Engineer: The target is the probable endolytic peptidoglycan transglycosylase RlpA from Roseibacillus: MLRLVASLSLLTALVSCADHPPVVESAKASSPPPAEKKVVKPKLIAGKYIVASTQRGKMSWYSVKTNGGTKTASGKRFTNAGATAAHRTLAFGSKVRVTNLRNNRSQIVTITDRGPFIKGRIIDVSIGTARKLGFVNAGVVSCKVEVLKTP

The starting design is a helical minibinder of 94 residues: MAEELLDRFARLFRRGERRFYELLRRGDFEAAERLIRRMKRLHREMVRVIRRDIPPEEYEELLNNPRYVKEKVEAMLEVLEEDLRKYRRRARRR

Backbone model:
């Protein structure tokens, strides 16, 4: 039993070795606003995009420090300030609108990297994006990811 | 000692992932496939080392713990394999 507990602590550290902040369980509390259904015409997001698909799950953030440098799976250089994210399957260069469901703030980002590889966590944004979305301290929040395409 | 060894494995897997995408970008799909096979062997080695040093009843909890590296490495390898398949398909169409 003592060896198993020590090994679990090591594996927990390895799980966190992606240099991402620890999971913060308290990230969810806020109730969503009341749903109000309206028939609306499709609108162009940022004057040029439509939503091709939507995903829901958890998001976290990462930084140059937690990434261990500036390398990404796409070959694009990672910066803390960049409007970028990691996703498991979306093509590199894809544009997505990420919404923090706790406060309804959103940001358009570009997929440049792969991950996260944790069940339920669908996207890791740059720390600069997390600051704009207001969840750096919470660490992990519920999110909506809208894949954007040009018509 | 076990902690240090698992940290070494984690670093090797991270380096392997980065190297894999470098190979994909260069179009060296054979080297990328060989690297996936090496990473799978490394993962099996990691599991073997854990089994050697940890009693069986304890290592099953370790290996099945959702925070445990085994599931994360398997998920990562699946993503890498799918990306290899996608890149090969694109190259054949050109």
């Amino acid at each position: 039993m003592l060896r198993l507990v020590a090994s679990l602590s090591l594996l927990t550290a390895l799980v966190s070795c992606a240099d991402h902040p620890p999971v913060v369980e308290s990230a969810k509390a806020s109730s969503p606003p009341p749903a109000e259904k309206k028939v609306v015409k499709p609108k162009l997001i940022a004057g040029k995009y439509i939503v091709a698909s939507t995903q829901r799950g958890k998001m976290s953030w990462y930084s140059v420090k937690t990434n261990g440098g500036t390398k990404t799976a796409s070959g694009k250089r990672f910066t803390n300030a960049g409007a970028t994210a990691a996703h498991r399957t979306l093509a590199f260069g894809s544009k997505v609108r990420v919404t923090n469901l706790r406060n309804n703030r959103s940001q358009i980002v570009t997929i440049t990297d792969r991950g996260p590889f944790i069940k339920g966590r669908i996207i890791d944004v740059s720390i600069g994006t997390a600051r704009k979305l207001g969840f750096v301290n919470a660490g992990v929040v519920s999110c909506k990811v809208e894949v954007l395409k040009t018509p | 000692m076990a902690e240090e060894l698992l940290d070494r494995f984690a670093r090797l897997f991270r380096r392997g992932e980065r190297r894999f995408y470098e190979l994909l970008r260069r179009g060296d799909f054979e080297a990328a496939e060989r690297l996936i096979r090496r990473m799978k062997r490394l993962h099996r080695e990691m599991v073997r080392v854990i089994r050697r040093d940890i009693p069986p009843e304890e290592y099953e909890e370790l290996l099945n713990n959702p925070r445990y590296v085994k599931e994360k490495v398997e998920a990562m390898l699946e993503v890498l394999e799918e990306d290899l398949r996608k890149y090969r398909r694109r190259a054949r169409r050109r």

Where do they meet?

Analyst: Mostly on target loops. From binder helix 1, E17 lies against target F117, Y21 meets target A73, F92 and R114, and R18, E22 and R25 make polar contacts along target N67 to A73. From binder helix 4, M76 and V79 also touch target F117, D83 forms a salt bridge with target R114, and K86 hydrogen-bonds to the backbone of target T89. All structures and effects here are computed, and no experiment confirms them.

Engineer: With the starting design as the reference, what does A75→Y in helix 4 do?

Analyst: Predicted binding is about the same, so the reference stays. The alanine only grazes target F117, whereas tyrosine hydrogen-bonds to target R88 and lies against R88, F117, I118 and K119. The binder also adopts a different pose. The added contacts don't explain the lack of a gain.

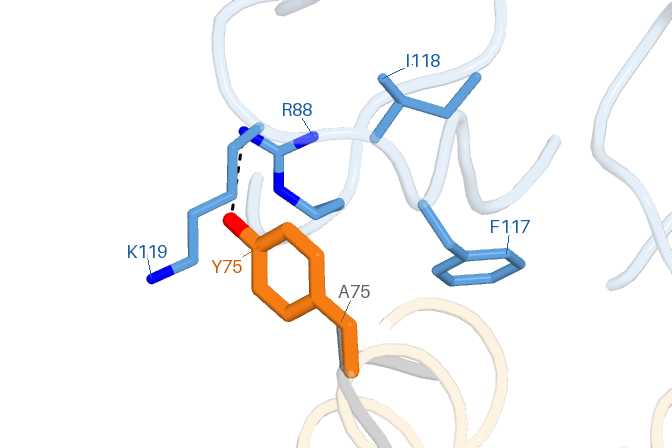
A75→Y near target R88, F117, I118 and K119, with the old binder laid onto the new pose, the old side chain gray, the new orange and target residues blue. Throughout, dashed lines are the polar contacts of just the one model drawn; a bond that most other predictions lack is treated as absent in the text.

Engineer: And E17→F, in helix 1?

Analyst: That candidate is predicted to bind more tightly and becomes the reference. Glutamate touches only target F117, while phenylalanine reaches both F117 and R114 as the pose shifts. An aromatic ring plausibly suits this spot because it can rest against both another ring and the flat guanidinium group of arginine.

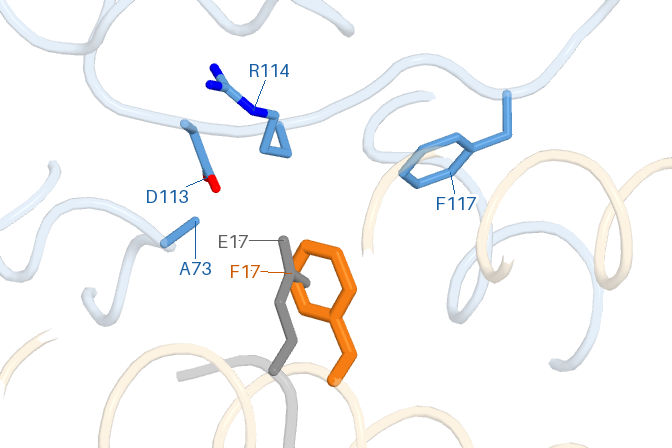
E17→F beside target A73, D113, R114 and F117.

Engineer: What about L12→V together with F17→L?

Analyst: The pair gives a predicted loss and is dropped. Binder position 12, also in helix 1, has no stable target contact either way. Leucine at 17 keeps target F117 but loses R114, which suggests that hydrophobicity alone doesn't replace the ring. The valine could also contribute by affecting the binder's fold.

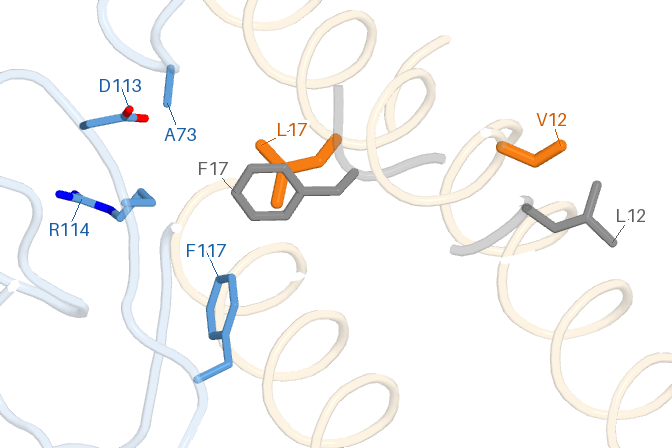
F17→L and L12→V, with target A73, D113, R114 and F117.

Engineer: How does K72→Y in helix 4 fare?

Analyst: It comes out level in the prediction and isn't kept. Lysine touches target V15 and I118. Tyrosine retains both, adds target L14 and F117, and hydrogen-bonds to the V15 backbone, yet the broader footprint brings no evident benefit.

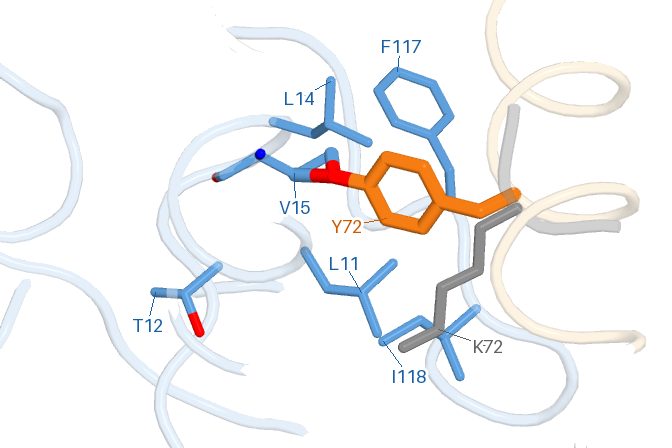
K72→Y among target L14, V15, F117 and I118.

Engineer: What happens with E3→L, near the start of helix 1?

Analyst: There is no real predicted change, so the reference stands. Glutamate rests against target R3, while leucine finds no lasting partner, and the pose shifts. That contact appears to contribute little.

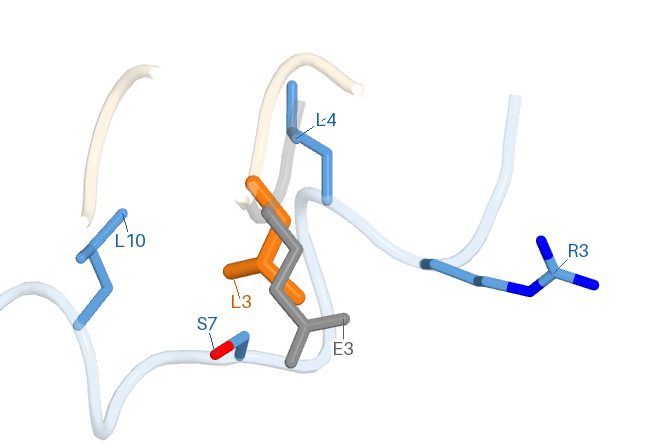
E3→L with target R3, L4, S7 and L10.

Engineer: And E3→P at the same position?

Analyst: Predicted binding again holds steady, and E3 stays. Proline also gives up the contact with target R3. It often disrupts helices, but is probably tolerated here because a helix's first turn doesn't need its backbone amide hydrogen.

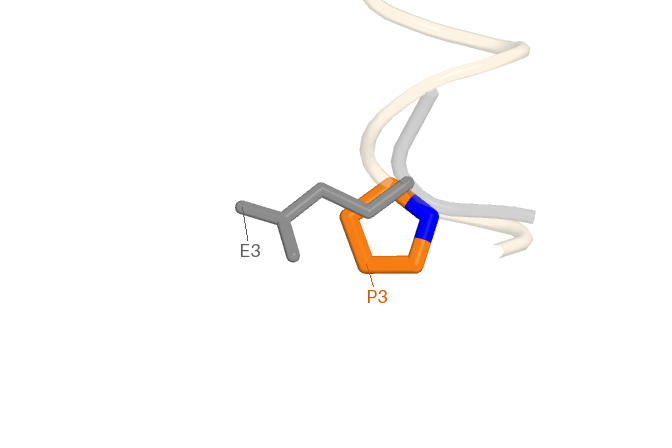
E3→P, with the old binder laid onto the new pose and no target residue close enough to draw.

Engineer: What comes of L62→M in helix 3 with M76→Y in helix 4?

Analyst: A large predicted loss, so neither is retained. In the reference, binder L62 brushes target L8 and binder M76 rests on target F117. The candidate can't be placed reliably on the target, so its contacts are unknown. A rigid tyrosine might crowd F117 where flexible methionine fits, but the two replacements can't be separated.

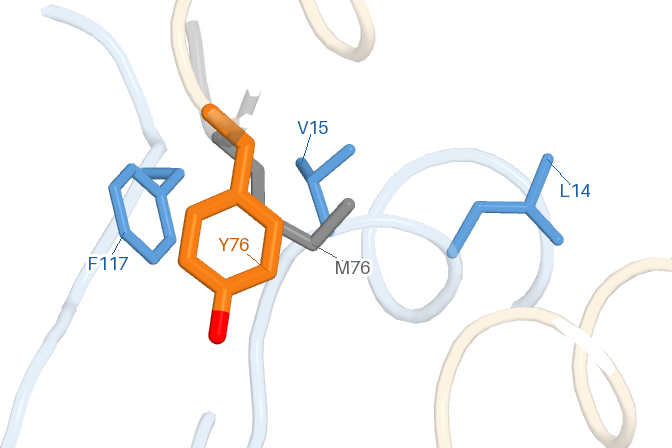
M76→Y near target L14, V15 and F117.

Engineer: How about R18→Y in helix 1 with V69→F in helix 4?

Analyst: Together they give a predicted gain, and both enter the reference. Binder R18 hydrogen-bonds to the backbone of target N67; tyrosine instead bonds to the backbone of target K71 and lies against K71 and T72. Binder R14 now bonds to the backbones of target N67 and G68, while binder R25 loses touch with target G75. Binder position 69 has no stable contact before or after. A better hold on this loop's backbone is a plausible cause, though neither replacement can be credited alone.

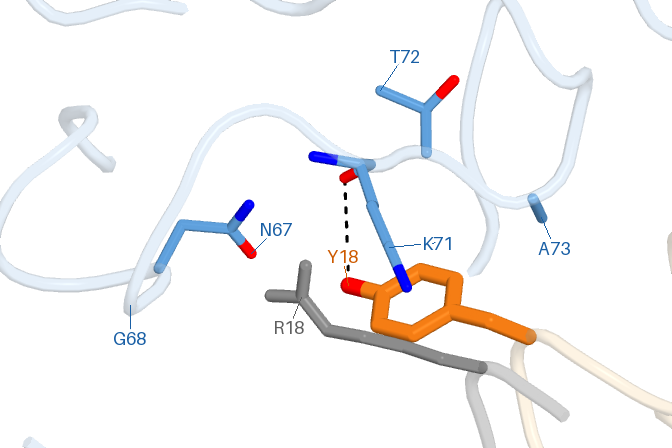
R18→Y beside target N67, G68, K71, T72 and A73.

Engineer: What does F17→L do when paired with K86→E in helix 4?

Analyst: This candidate is predicted to bind more weakly and is set aside. Binder F17 now sits against target A73, R114 and F117, and leucine holds none of them. Glutamate loses the lysine's hydrogen bond to the target T89 backbone, as expected if that bond needs a donor. Binder R25 also stops packing against target S74. Either replacement could be responsible.

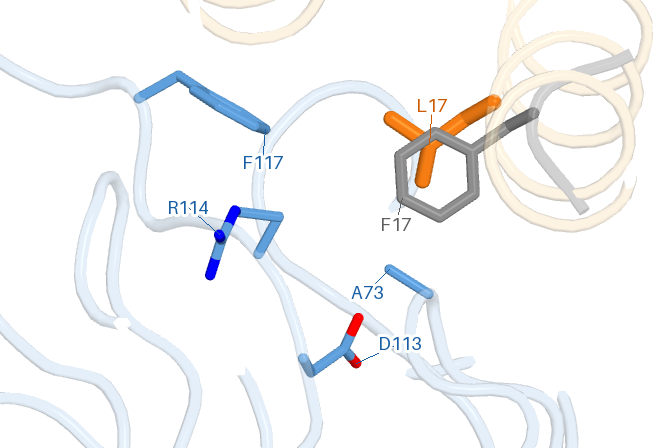
F17→L with target A73, D113, R114 and F117.

Engineer: And K72→A?

Analyst: The prediction is essentially unchanged, as is the reference. Here the lysine only skims target F117, and alanine settles against it in a shifted pose. The long, charged side chain seems dispensable.

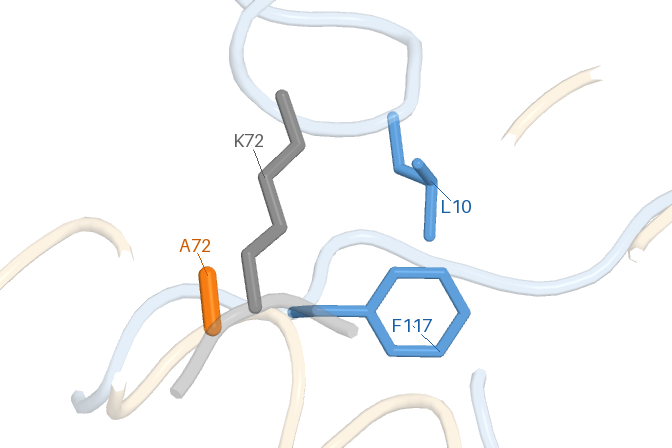
K72→A near target L10 and F117.

Engineer: What if K72→A is combined with A75→Y?

Analyst: Neither a gain nor a loss is predicted, and the pair isn't adopted. Binder position 72 stays in marginal contact with target F117. Tyrosine again bonds to target R88 and spreads over F117, I118 and K119, but the pose shifts and binder V79 loses target R114. The new contacts may merely offset the old one.

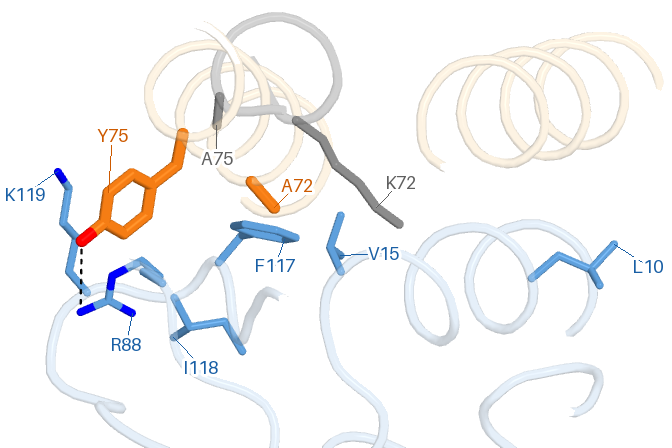
A75→Y and K72→A, with target R88, F117, I118 and K119.

Engineer: And A75→Y with F13→L in helix 1?

Analyst: Predicted binding matches the reference, which stays. Binder F13 has no lasting target contact, and leucine only brushes target L11. Tyrosine makes the same contacts around target R88, again with a shift in pose.

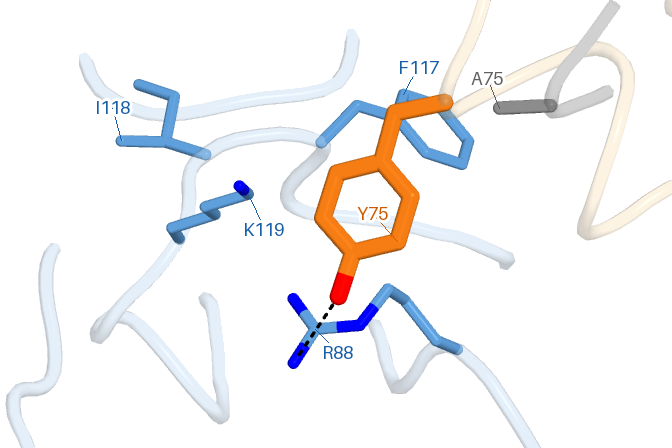
A75→Y beside target R88, F117, I118 and K119.

Engineer: What about A2→E and Y21→M, both in helix 1?

Analyst: They bring a predicted loss and aren't carried forward. Binder position 2 goes from no stable contact to grazing target M1. Methionine at 21 keeps target A73 and F92 but loses R114. As the pose shifts, binder E3 leaves target L4 and binder R25 loses its hydrogen bond to the target S74 backbone. Removing a ring beside R114 is a likely cause, though this pair doesn't isolate it.

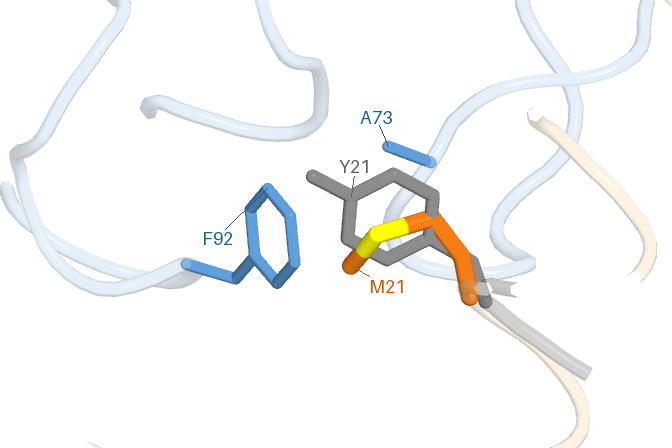
Y21→M near target A73 and F92, with the old binder laid onto the new pose.

Engineer: How does K70→S with A75→Y fare?

Analyst: It is about even in predicted binding, so both are left out. Binder position 70, in helix 4, has no steady partner as lysine or serine. Tyrosine makes its familiar contacts with target R88 and F117 to K119, while the pose shifts, binder V79 loses target R114 and binder E3 loses target L4. This again looks like a trade.

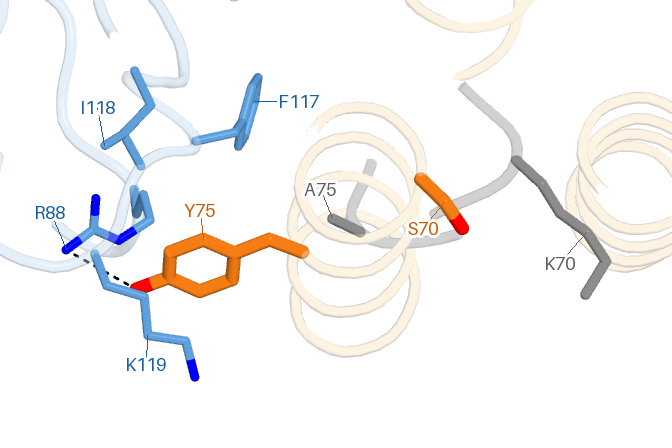
A75→Y and K70→S, with target R88, F117, I118 and K119.

Engineer: And A10→G in helix 1 with K72→R?

Analyst: Little changes in predicted binding, and the reference is retained. Glycine comes just within reach of target L11 and L14, where alanine has no stable contact. Arginine rests on target I118 in place of lysine's light touch on F117. Binder position 72 appears tolerant of quite different side chains.

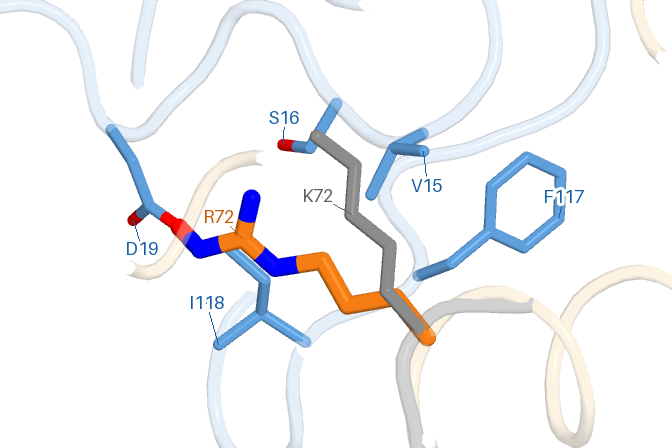
K72→R near target V15, F117 and I118, with the old binder laid onto the new pose.

Engineer: What does F17→D do?

Analyst: The candidate is predicted to bind far more weakly, so F17 stays. Aspartate keeps none of the ring's contacts with target A73, R114 and F117. The pose shifts, binder R14 loses its bonds to target N67 and G68, and binder E3 leaves target L4. Despite the nearby target arginine, a short carboxylate probably can't fill this space and is costly to remove from water.

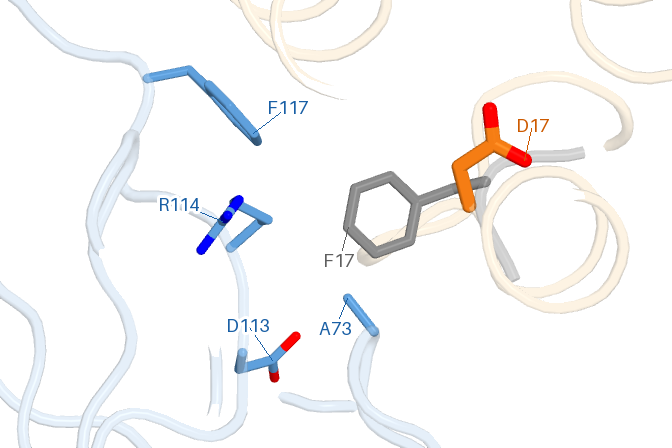
F17→D beside target A73, D113, R114 and F117.

Engineer: And Y21→L?

Analyst: That single replacement causes a large predicted loss and is discarded. Tyrosine spans target A73, F92 and R114, but with leucine the binder has no dependable placement, so no new contacts can be read. Together with the methionine candidate, this suggests that the site needs a broad aromatic face that aliphatic side chains don't supply.

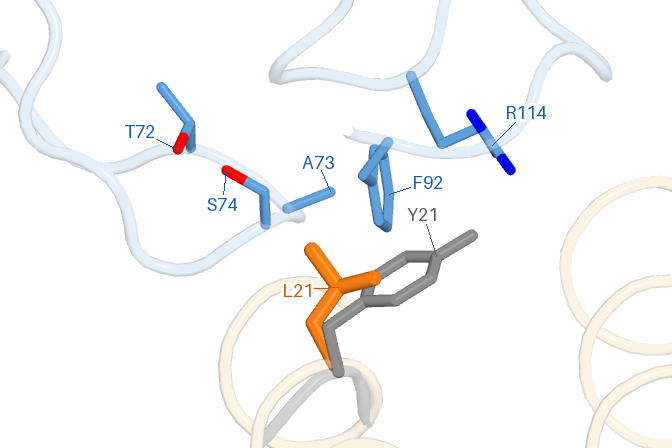
Y21→L near target T72, A73, S74, F92 and R114, with the variant laid onto the earlier design's pose.

Engineer: Which design is best overall?

Analyst: The one carrying E17→F, R18→Y and V69→F, which is predicted to bind far more tightly than the start and has a confidently modelled interface: MAEELLDRFARLFRRGFYRFYELLRRGDFEAAERLIRRMKRLHREMVRVIRRDIPPEEYEELLNNPRYFKEKVEAMLEVLEEDLRKYRRRARRR

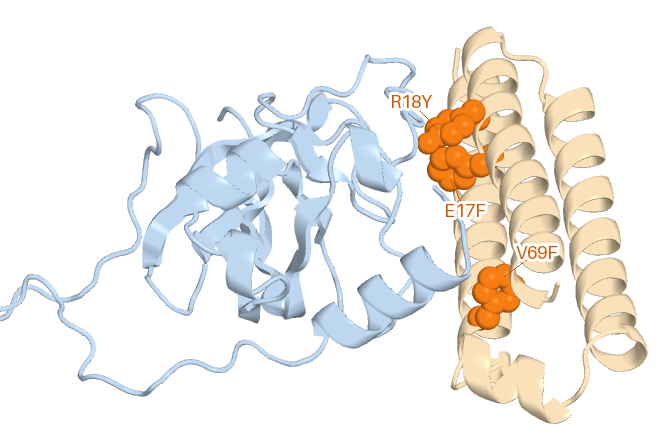
The whole final complex, with the target pale blue, the binder pale orange and side chains that differ from the start as orange spheres.

Engineer: What does this target want from a binder?

Analyst: The predictions favor aromatic rings at binder positions 17 and 21, both against target A73 and R114, with F17 also on target F117 and Y21 on target F92. Single replacements support both. Nearby, the favored design hydrogen-bonds to the target's loop backbone through binder R14, Y18 and R25, although Y18's benefit is seen only alongside F69. Helix 4 supplies nonpolar M76 and V79 against target F117, acidic D83 for target R114, and K86 as a donor to the target T89 backbone. Those roles rest on contacts, with none isolated by a replacement.

The predictions argue against acidic residues at binder position 17 and leucine at 21. Leucine at 17, methionine at 21, tyrosine at 76 and glutamate at 86 are suspect too, though each appears only in a pair. The replacements at binder positions 3, 72 and 75 bring no predicted gain, even where they add contacts.